# Designing a minibinder against an Actinomycetota response regulatory domain-containing protein

The target is a response regulatory domain-containing protein from Actinomycetota.

Target sequence: MSTPSSPGLRVLVFSHRAQVRESILTAVGRRPAPDLGRVTYVEASTVAEVIGEMDSGEIDLAILDGEAQPTGGMGLCRQLKLEITACPPIVVAVRRKDDRWLATWSQADGVLVHPLDPLAAAETVADVARSARVPTVRG

Starting binder: DTREERFLINMIKLVAELLASAYKNGMSEERILEIYALYIGGVSKKIVEKAIKEVKDPEQKRVLKLYFEKFLKAKNQ

Predicted structure:
């Protein structure tokens, strides 16, 4: 176990359910694509923790459980996009494909559908991380 | 208000826009209640009431209040 380097990704994973967070971490993995470097996961189980981590400026991508409590990740996504300066890309995880219109409303940058397929999950996160939407502090 | 409380109030105001649009476009009551439950139902009544007071658009406020009351009745059966 080595400390992730500065060029690696810090990925926030939010659900009130540890089982859901674990399934996301497992499916996405520590290196979802060769060109992205290693992922350091930051887990959050409450809305306060999500806000604190997203405010820190140190999160490169967030994955939010779309059916989390007290509020689902798509509502969080929409509000985070308004409040967080240079908000990182956000992926939402949903159980049903017919919730895609809600994902569109939320302005999510990507969607994962349970049950998570590791290849599809890693590809989705990698694609989102590569997009021009990834906030990169070039300072 | 705490930062989290302010965040949730503002999020609910955005959801009120969604609920009002769904209502106007004829989405079923069952589906609108499901959306309400998912985004608002787990938030404390105090915070939801503050959000209702802050919604300026009359139709959004009316629909948010309508489903707030419907959701409370469904829980208190």
């Amino acid at each position: 176990m080595s400390t992730p380097s500065s060029p690696g990704l810090r990925v926030l994973v939010f659900s009130h359910r540890a089982q859901v967070r674990e399934s996301i971490l497992t499916a996405v993995g520590r290196r979802p694509a060769p060109d992205l470097g290693r992922v350091t996961y930051v887990e959050a189980s409450t809305v306060a923790e999500v806000i604190g981590e997203m405010d820190s400026g140190e999160i490169d991508l967030a994955i939010l459980d779309g059916e989390a409590q007290p509020t689902g990740g798509m509502g969080l996504c929409r509000q985070l996009k308004l409040e967080i300066t240079a908000c990182p890309p956000i992926v939402v995880a949903v159980r049903r494909k017919d919730d895609r219109w809600l994902a569109t409303w939320s302005q999510a940058d990507g969607v994962l559908v349970h049950p998570l397929d590791p290849l599809a999950a890693a590809e989705t996160v990698a694609d989102v991380a590569r997009s021009a939407r990834v906030p990169t502090v070039r300072g | 208000d705490t930062r989290e409380e302010r965040f949730l109030i503002n999020m609910i105001k955005l959801v009120a826009e969604l609920l009002a649009s769904a209502y106007k476009n004829g989405m079923s009551e069952e589906r609108i209640l499901e959306i309400y439950a998912l985004y608002i139902g787990g938030v404390s009544k105090k915070i939801v009431e503050k959000a209702i007071k802050e919604v300026k658009d009359p139709e959004q406020k009316r629909v948010l209040k309508l489903y707030f009351e419907k959701f409370l009745k469904a829980k208190n059966q």

Every structure and outcome here is computed, and nothing rests on a binding measurement.

## 1. R31Q+L38F

With R31Q+L38F in the binder, computed binding goes down sharply. R31, in the binder's second helix, forms a salt bridge with target D99, which neutral glutamine cannot replace. F38 keeps leucine's backbone hydrogen bond to target G72, but its side chain leaves E67 for L102. Binder L18 also loses contact with target W101. The starting design remains the template.

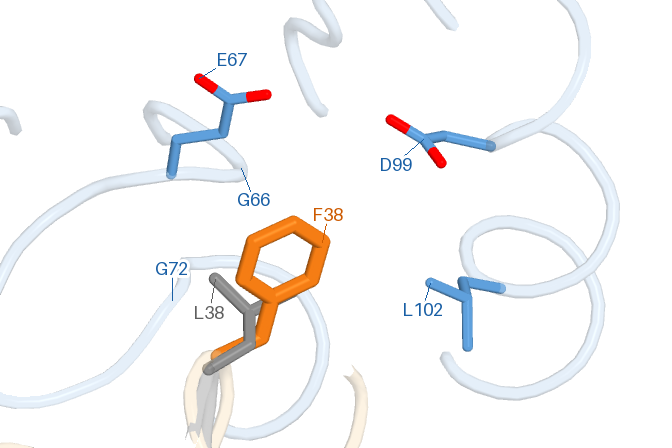
L38F near target E67, G72 and L102, with the old side chain gray, the new one orange and target residues blue. The close-ups each come from a single predicted structure, whose polar contacts are dashed; the text goes by what most predictions agree on, which may be fewer bonds.

## 2. N10Y+L18K

N10Y+L18K is far inferior by the score. In the template's first helix, N10 hydrogen-bonds to target E83, and L18 rests against target W101 and W105. The mutant cannot be placed reliably on the target, so its contacts are unknown. Putting a charge where leucine meets the tryptophans is a plausible cause, though Y10 may contribute.

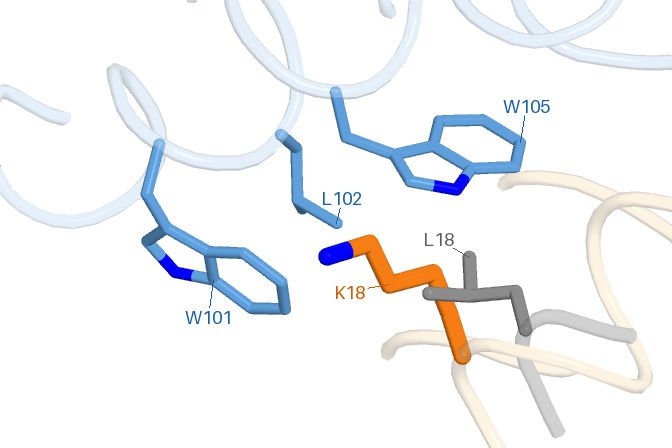
L18K beside target W101, L102 and W105.

## 3. V43I+K70L

The calculation favors V43I+K70L. V43, in a binder loop, only grazes target P70, while the longer isoleucine settles against both P70 and T71. Binder I35 also picks up target L102. Binder position 70, in the fourth helix, has no lasting target contact as either lysine or leucine. Better nonpolar contact at 43 is therefore the likelier explanation, and both mutations enter the template.

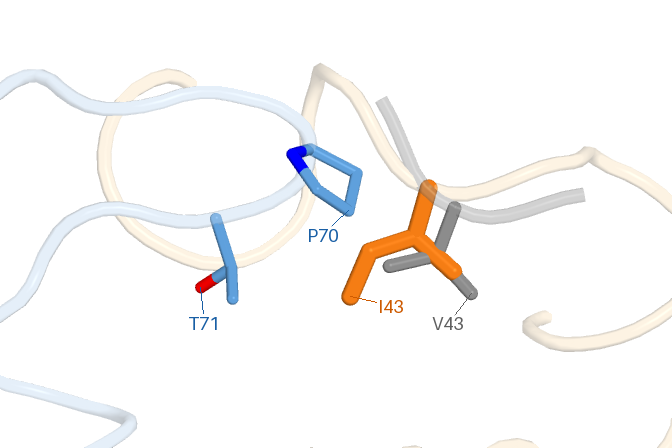
V43I next to target P70 and T71.

## 4. L38W+G42A

L38W+G42A is strongly disfavored by the calculation. W38 retains leucine's contact with target E67 and the backbone bond to G72. In the binder loop, G42 makes a backbone hydrogen bond with target P70, whereas A42 lies against Q69 and P70 without it. Glycine permits backbone shapes that other residues resist, so alanine may disturb the loop, but tryptophan's bulk could also be costly.

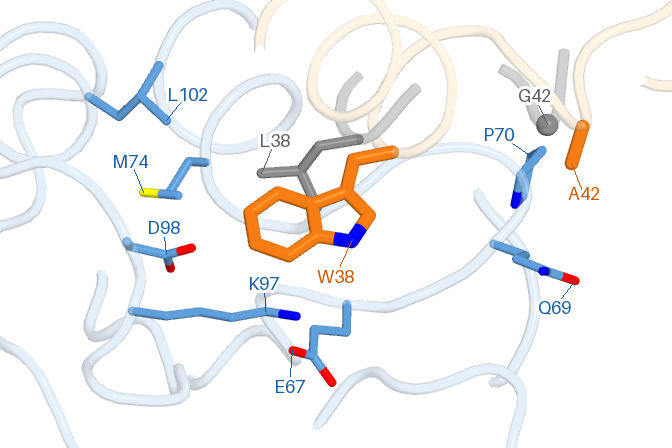
L38W+G42A with target residues including E67, Q69, P70 and M74.

## 5. R3Y+A22V

For R3Y+A22V, computed binding goes up. R3, early in the first helix, touches target I51 and forms salt bridges with D55 and E83. Tyrosine gives up those charge pairs but still covers I51 and hydrogen-bonds to E83, a job suited to a ring with a polar tip. V22 just reaches target W101, which alanine does not.

The second helix gains hydrogen bonds too, from binder R31 to the target's D98 backbone and from binder Y39 to the target's L102 backbone and S106. The benefit may thus be spread across the interface. This mutant becomes the template.

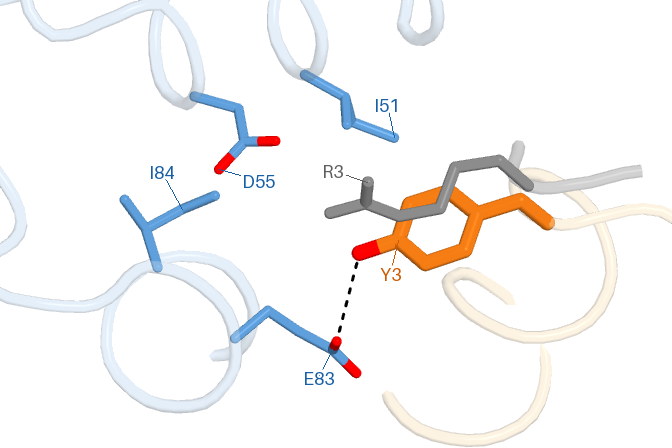
R3Y among target I51, D55, E83 and I84.

## 6. R31E+I43F

R31E+I43F is inferior by the score. Glutamate at 31 loses arginine's salt bridge to target D99 and its bond to the D98 backbone, as one might expect of an acid facing acidic residues. F43 still touches target P70 and T71, but without the backbone bond to P70 that I43 makes in this template. The salt bridge from binder E34 to target R96 also disappears, and new contacts at binder N10 and L14 apparently do not compensate.

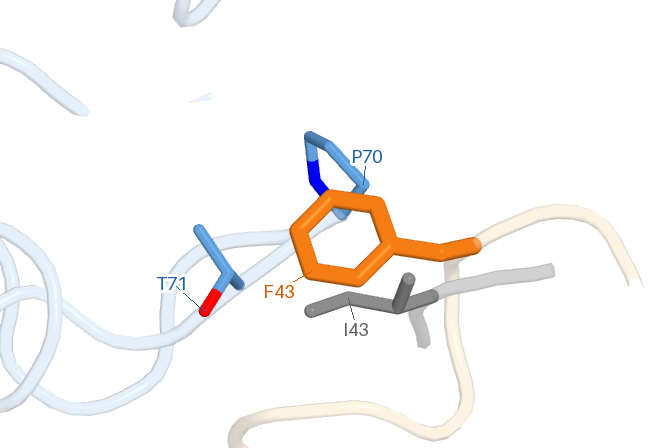
I43F beside target P70 and T71.

## 7. L14F+M27Q

L14F+M27Q leaves computed binding essentially unchanged. L14, midway along the first helix, sits against target L82, while phenylalanine only brushes R78 and W105. In a binder loop, M27 touches target W101, and the more polar glutamine lets go. Neither original contact seems essential, and the template stays.

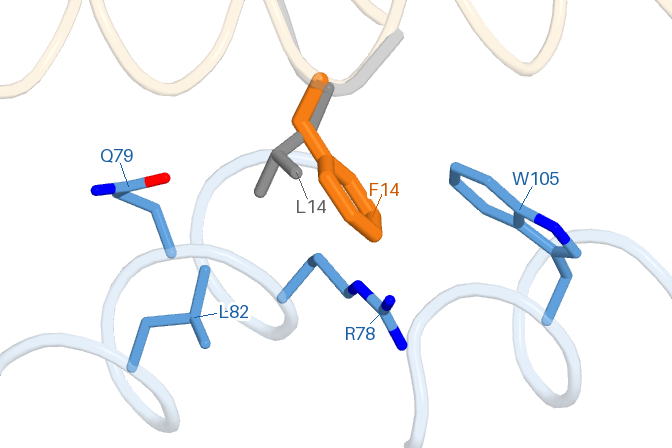
L14F amid target R78, Q79, L82 and W105.

## 8. N10D+L14D

N10D+L14D is about level with the template by the score. D14 trades leucine's contact with target L82 for a salt bridge to R78. At position 10, asparagine's faint contact with target Q79 and E83 gives way to an aspartate close to E83, a pairing of like charges. Attraction and repulsion may cancel, or both may matter little. Neither mutation is kept.

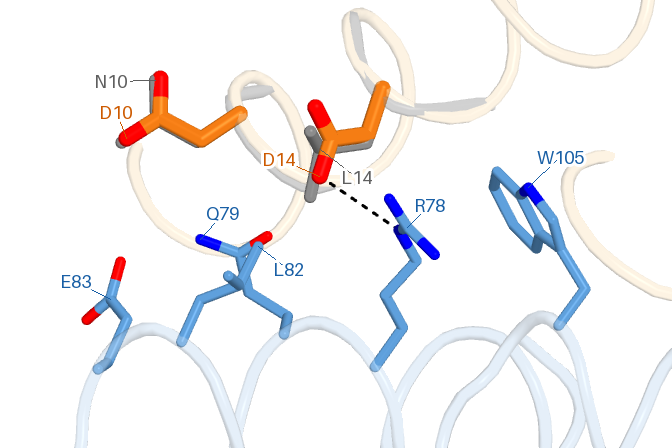
N10D+L14D facing target R78, Q79, L82 and E83.

## 9. M27F+L38F

The calculation disfavors M27F+L38F. F27 touches target W101, just as methionine does. F38 preserves leucine's contacts with target E67 and M74 and the backbone bond to G72, and it also reaches D99 and L102. The contacts do not explain the decline, a reminder that touching more of the target need not mean a better fit.

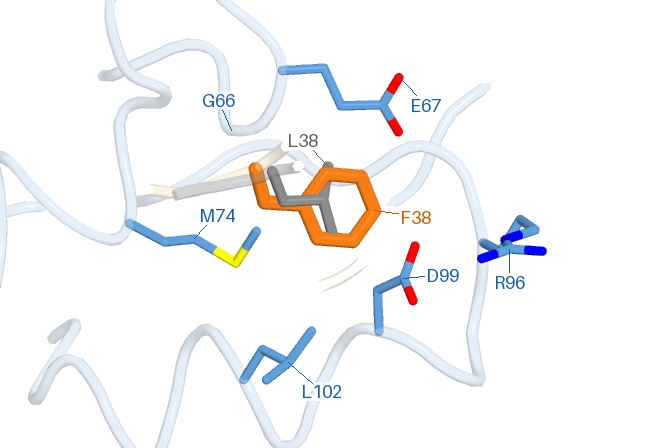
L38F with target residues including E67, M74, D99 and L102.

## 10. E4R+L14V

Under E4R+L14V, computed binding drops steeply. Near the start of the first helix, E4 touches target V47, while arginine touches A48 instead. V14 leaves target L82 for R78 and W105. The second helix also loosens: binder L38 loses target M74, and binder R31 and Y39 lose their bonds to the target backbone.

Since mutants 7 and 8 tolerate losing L82, that alone is an unlikely cause. The charge reversal at 4 or valine's poorer fit to a helix may shift the binder.

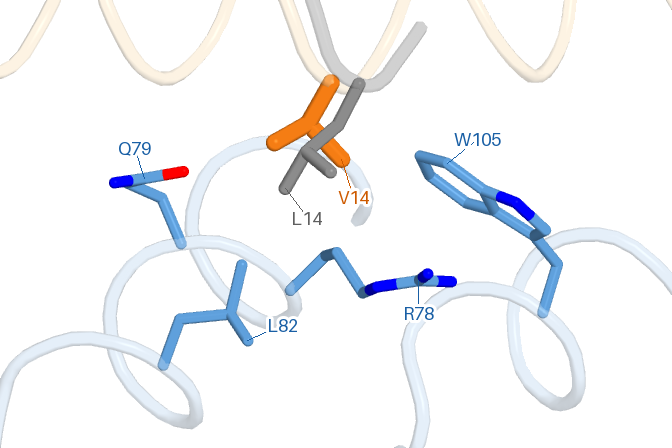
L14V near target R78, Q79, L82 and W105.

## 11. L38N+G42Y

L38N+G42Y comes out inferior by the score. Asparagine keeps the backbone bond to target G72 and adds one to the G66 backbone, but it gives up leucine's contacts with E67 and M74. Y42 leans on target Q69 and P70 and, like A42 earlier, lacks glycine's backbone bond to P70. Binder R31, I35 and Y39 also lose interactions around target D98 and L102. A polar residue may be a poor substitute at 38, though the loop mutation could equally be responsible.

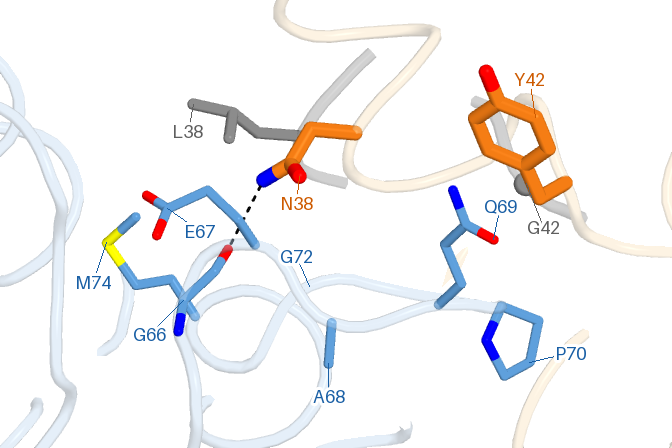
L38N+G42Y along target G66 through P70, with G72 and M74.

## 12. Y39L+I43L

Y39L+I43L is superior by the score. Y39, in the second helix, touches target M74, G75, L102 and W105 and hydrogen-bonds to S106 and the L102 backbone. Leucine retains only M74, W105 and the backbone bond to T71. L43 stays against target P70 but loses the backbone bond there and the contact with T71.

Binder V22 now sits firmly on target W101. A smaller residue at 39 may let the helices settle more comfortably, but the mostly reduced contacts offer no clear explanation. Both mutations join the template.

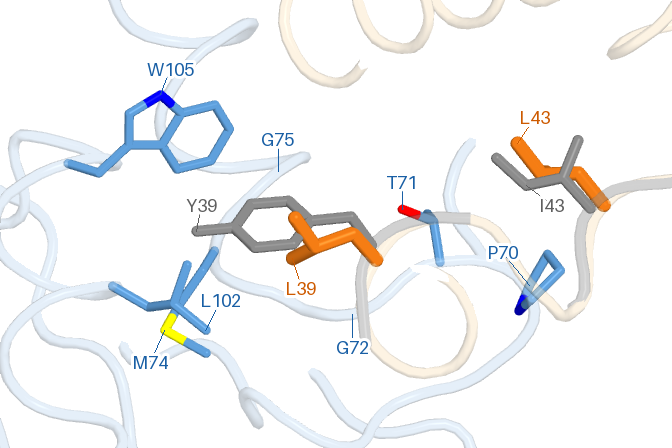
Y39L+I43L with target residues including P70, T71, M74 and W105.

## 13. N10H+V22I

N10H+V22I is neither favored nor disfavored by the calculation. Histidine skims target Q79 and E83 as asparagine does, and isoleucine meets target W101 as valine does. Similar contacts give a similar result, and the template is retained.

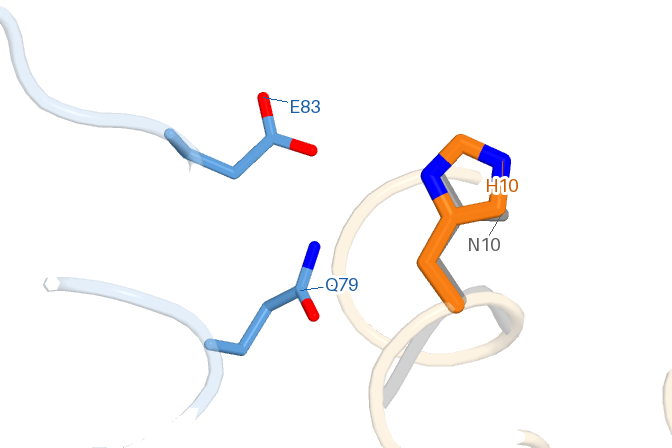
N10H near target Q79 and E83.

## 14. E34D+L38F

With E34D+L38F, computed binding falls a long way. E34, in the second helix, forms a salt bridge with target R96. Aspartate has the same charge but is shorter, and it makes no lasting contact. F38 adds target G66 and L102 to leucine's E67 and M74, yet loses the backbone bond to G72. Binder R31, I35 and L39 lose their respective contacts with target D98, L102 and M74, suggesting that the helix is displaced.

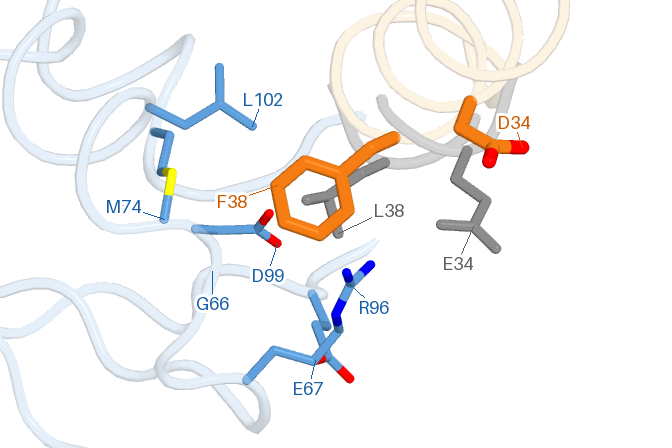
E34D+L38F with target residues including E67, M74, R96 and L102.

## 15. V15W+L18F

V15W+L18F makes no real difference by the score. In the first helix, V15 hardly reaches target W105, while tryptophan spreads over G75, L102, W105 and S106 and hydrogen-bonds to the G75 backbone. F18 keeps target W101 and W105 and adds L102. However, binder V22 loses target W101, and binder R31 and L38 lose their bonds to the target backbone. The large rings seem to gain about as much as they displace, and they are not kept.

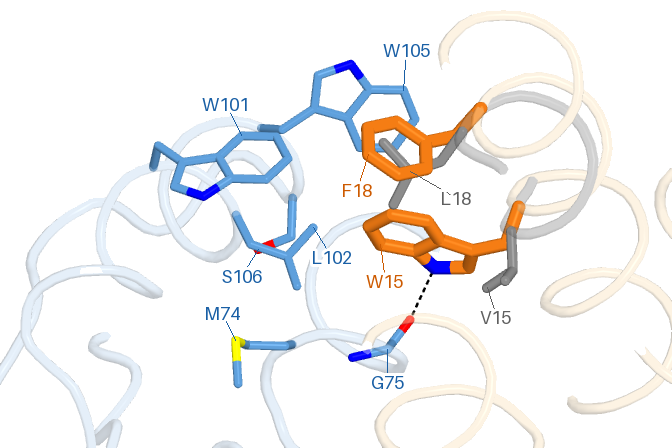
V15W+L18F with target residues including G75, W101, L102 and W105.

## 16. R31K+L38F

R31K+L38F is disfavored by the calculation. Lysine keeps the positive charge but holds neither target D99 nor the D98 backbone, perhaps because it lacks arginine's reach and broad hydrogen-bonding head. F38 again adds target G66 and L102 while losing the backbone bond to G72. Binder E34 and I35 also lose target R96 and L102, respectively.

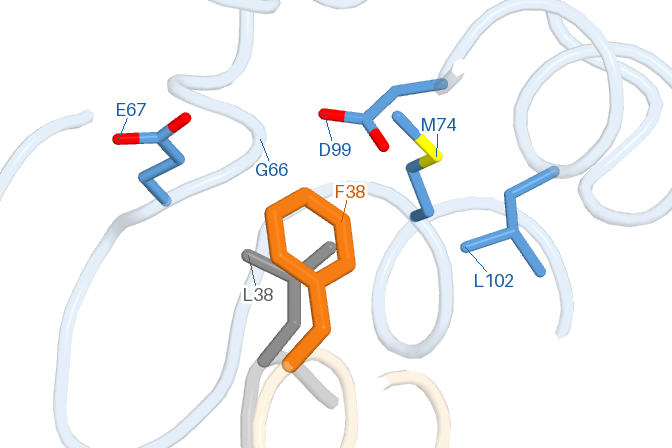
L38F among target G66, E67, M74, D99 and L102.

## What this target wants

The best design overall is mutant 12, which carries R3Y+A22V+Y39L+V43L+K70L relative to the start. It is far superior to the starting binder by the score, and its interface is predicted with confidence.

Final binder: DTYEERFLINMIKLVAELLASVYKNGMSEERILEIYALLIGGLSKKIVEKAIKEVKDPEQKRVLKLYFELFLKAKNQ

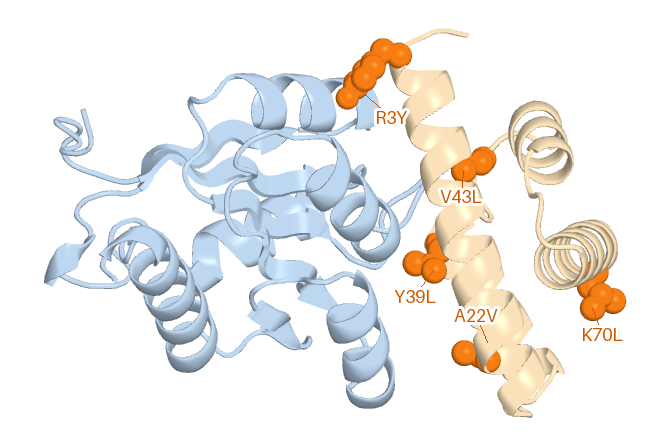
The final complex, with the target pale blue, the binder pale orange and side chains that differ from the start as orange spheres.

Because mutations come in pairs, preferences at single positions are inferences. Along the binder's first helix, the predictions favor a mostly nonpolar face. Y3 covers target I51 and hydrogen-bonds to E83. F7 lies among target I51, L76, Q79, L80 and E83, and M11 meets T71, G75 and Q79, though neither binder residue is varied here. Hydrophobic side chains at binder positions 18, 22 and 35 suit the target patch of W101, L102 and W105. Binder positions 10 and 14 appear more forgiving.

In the second helix and following loop, the predictions favor long charged side chains at 31 and 34: arginine for target D99 and the D98 backbone, and glutamate for target R96. They favor leucine at 38, 39 and 43 and glycine at 42, an arrangement that keeps backbone hydrogen bonds to target P70, T71 and G72.

Every mutant that replaces binder R31, E34, L38 or G42 is disfavored, including all those with an aromatic ring at 38. Lysine at 18 and the pair E4R+L14V also look best avoided. Overall, the calculation prefers modest nonpolar adjustments that leave the second helix's salt bridges and backbone bonds in place.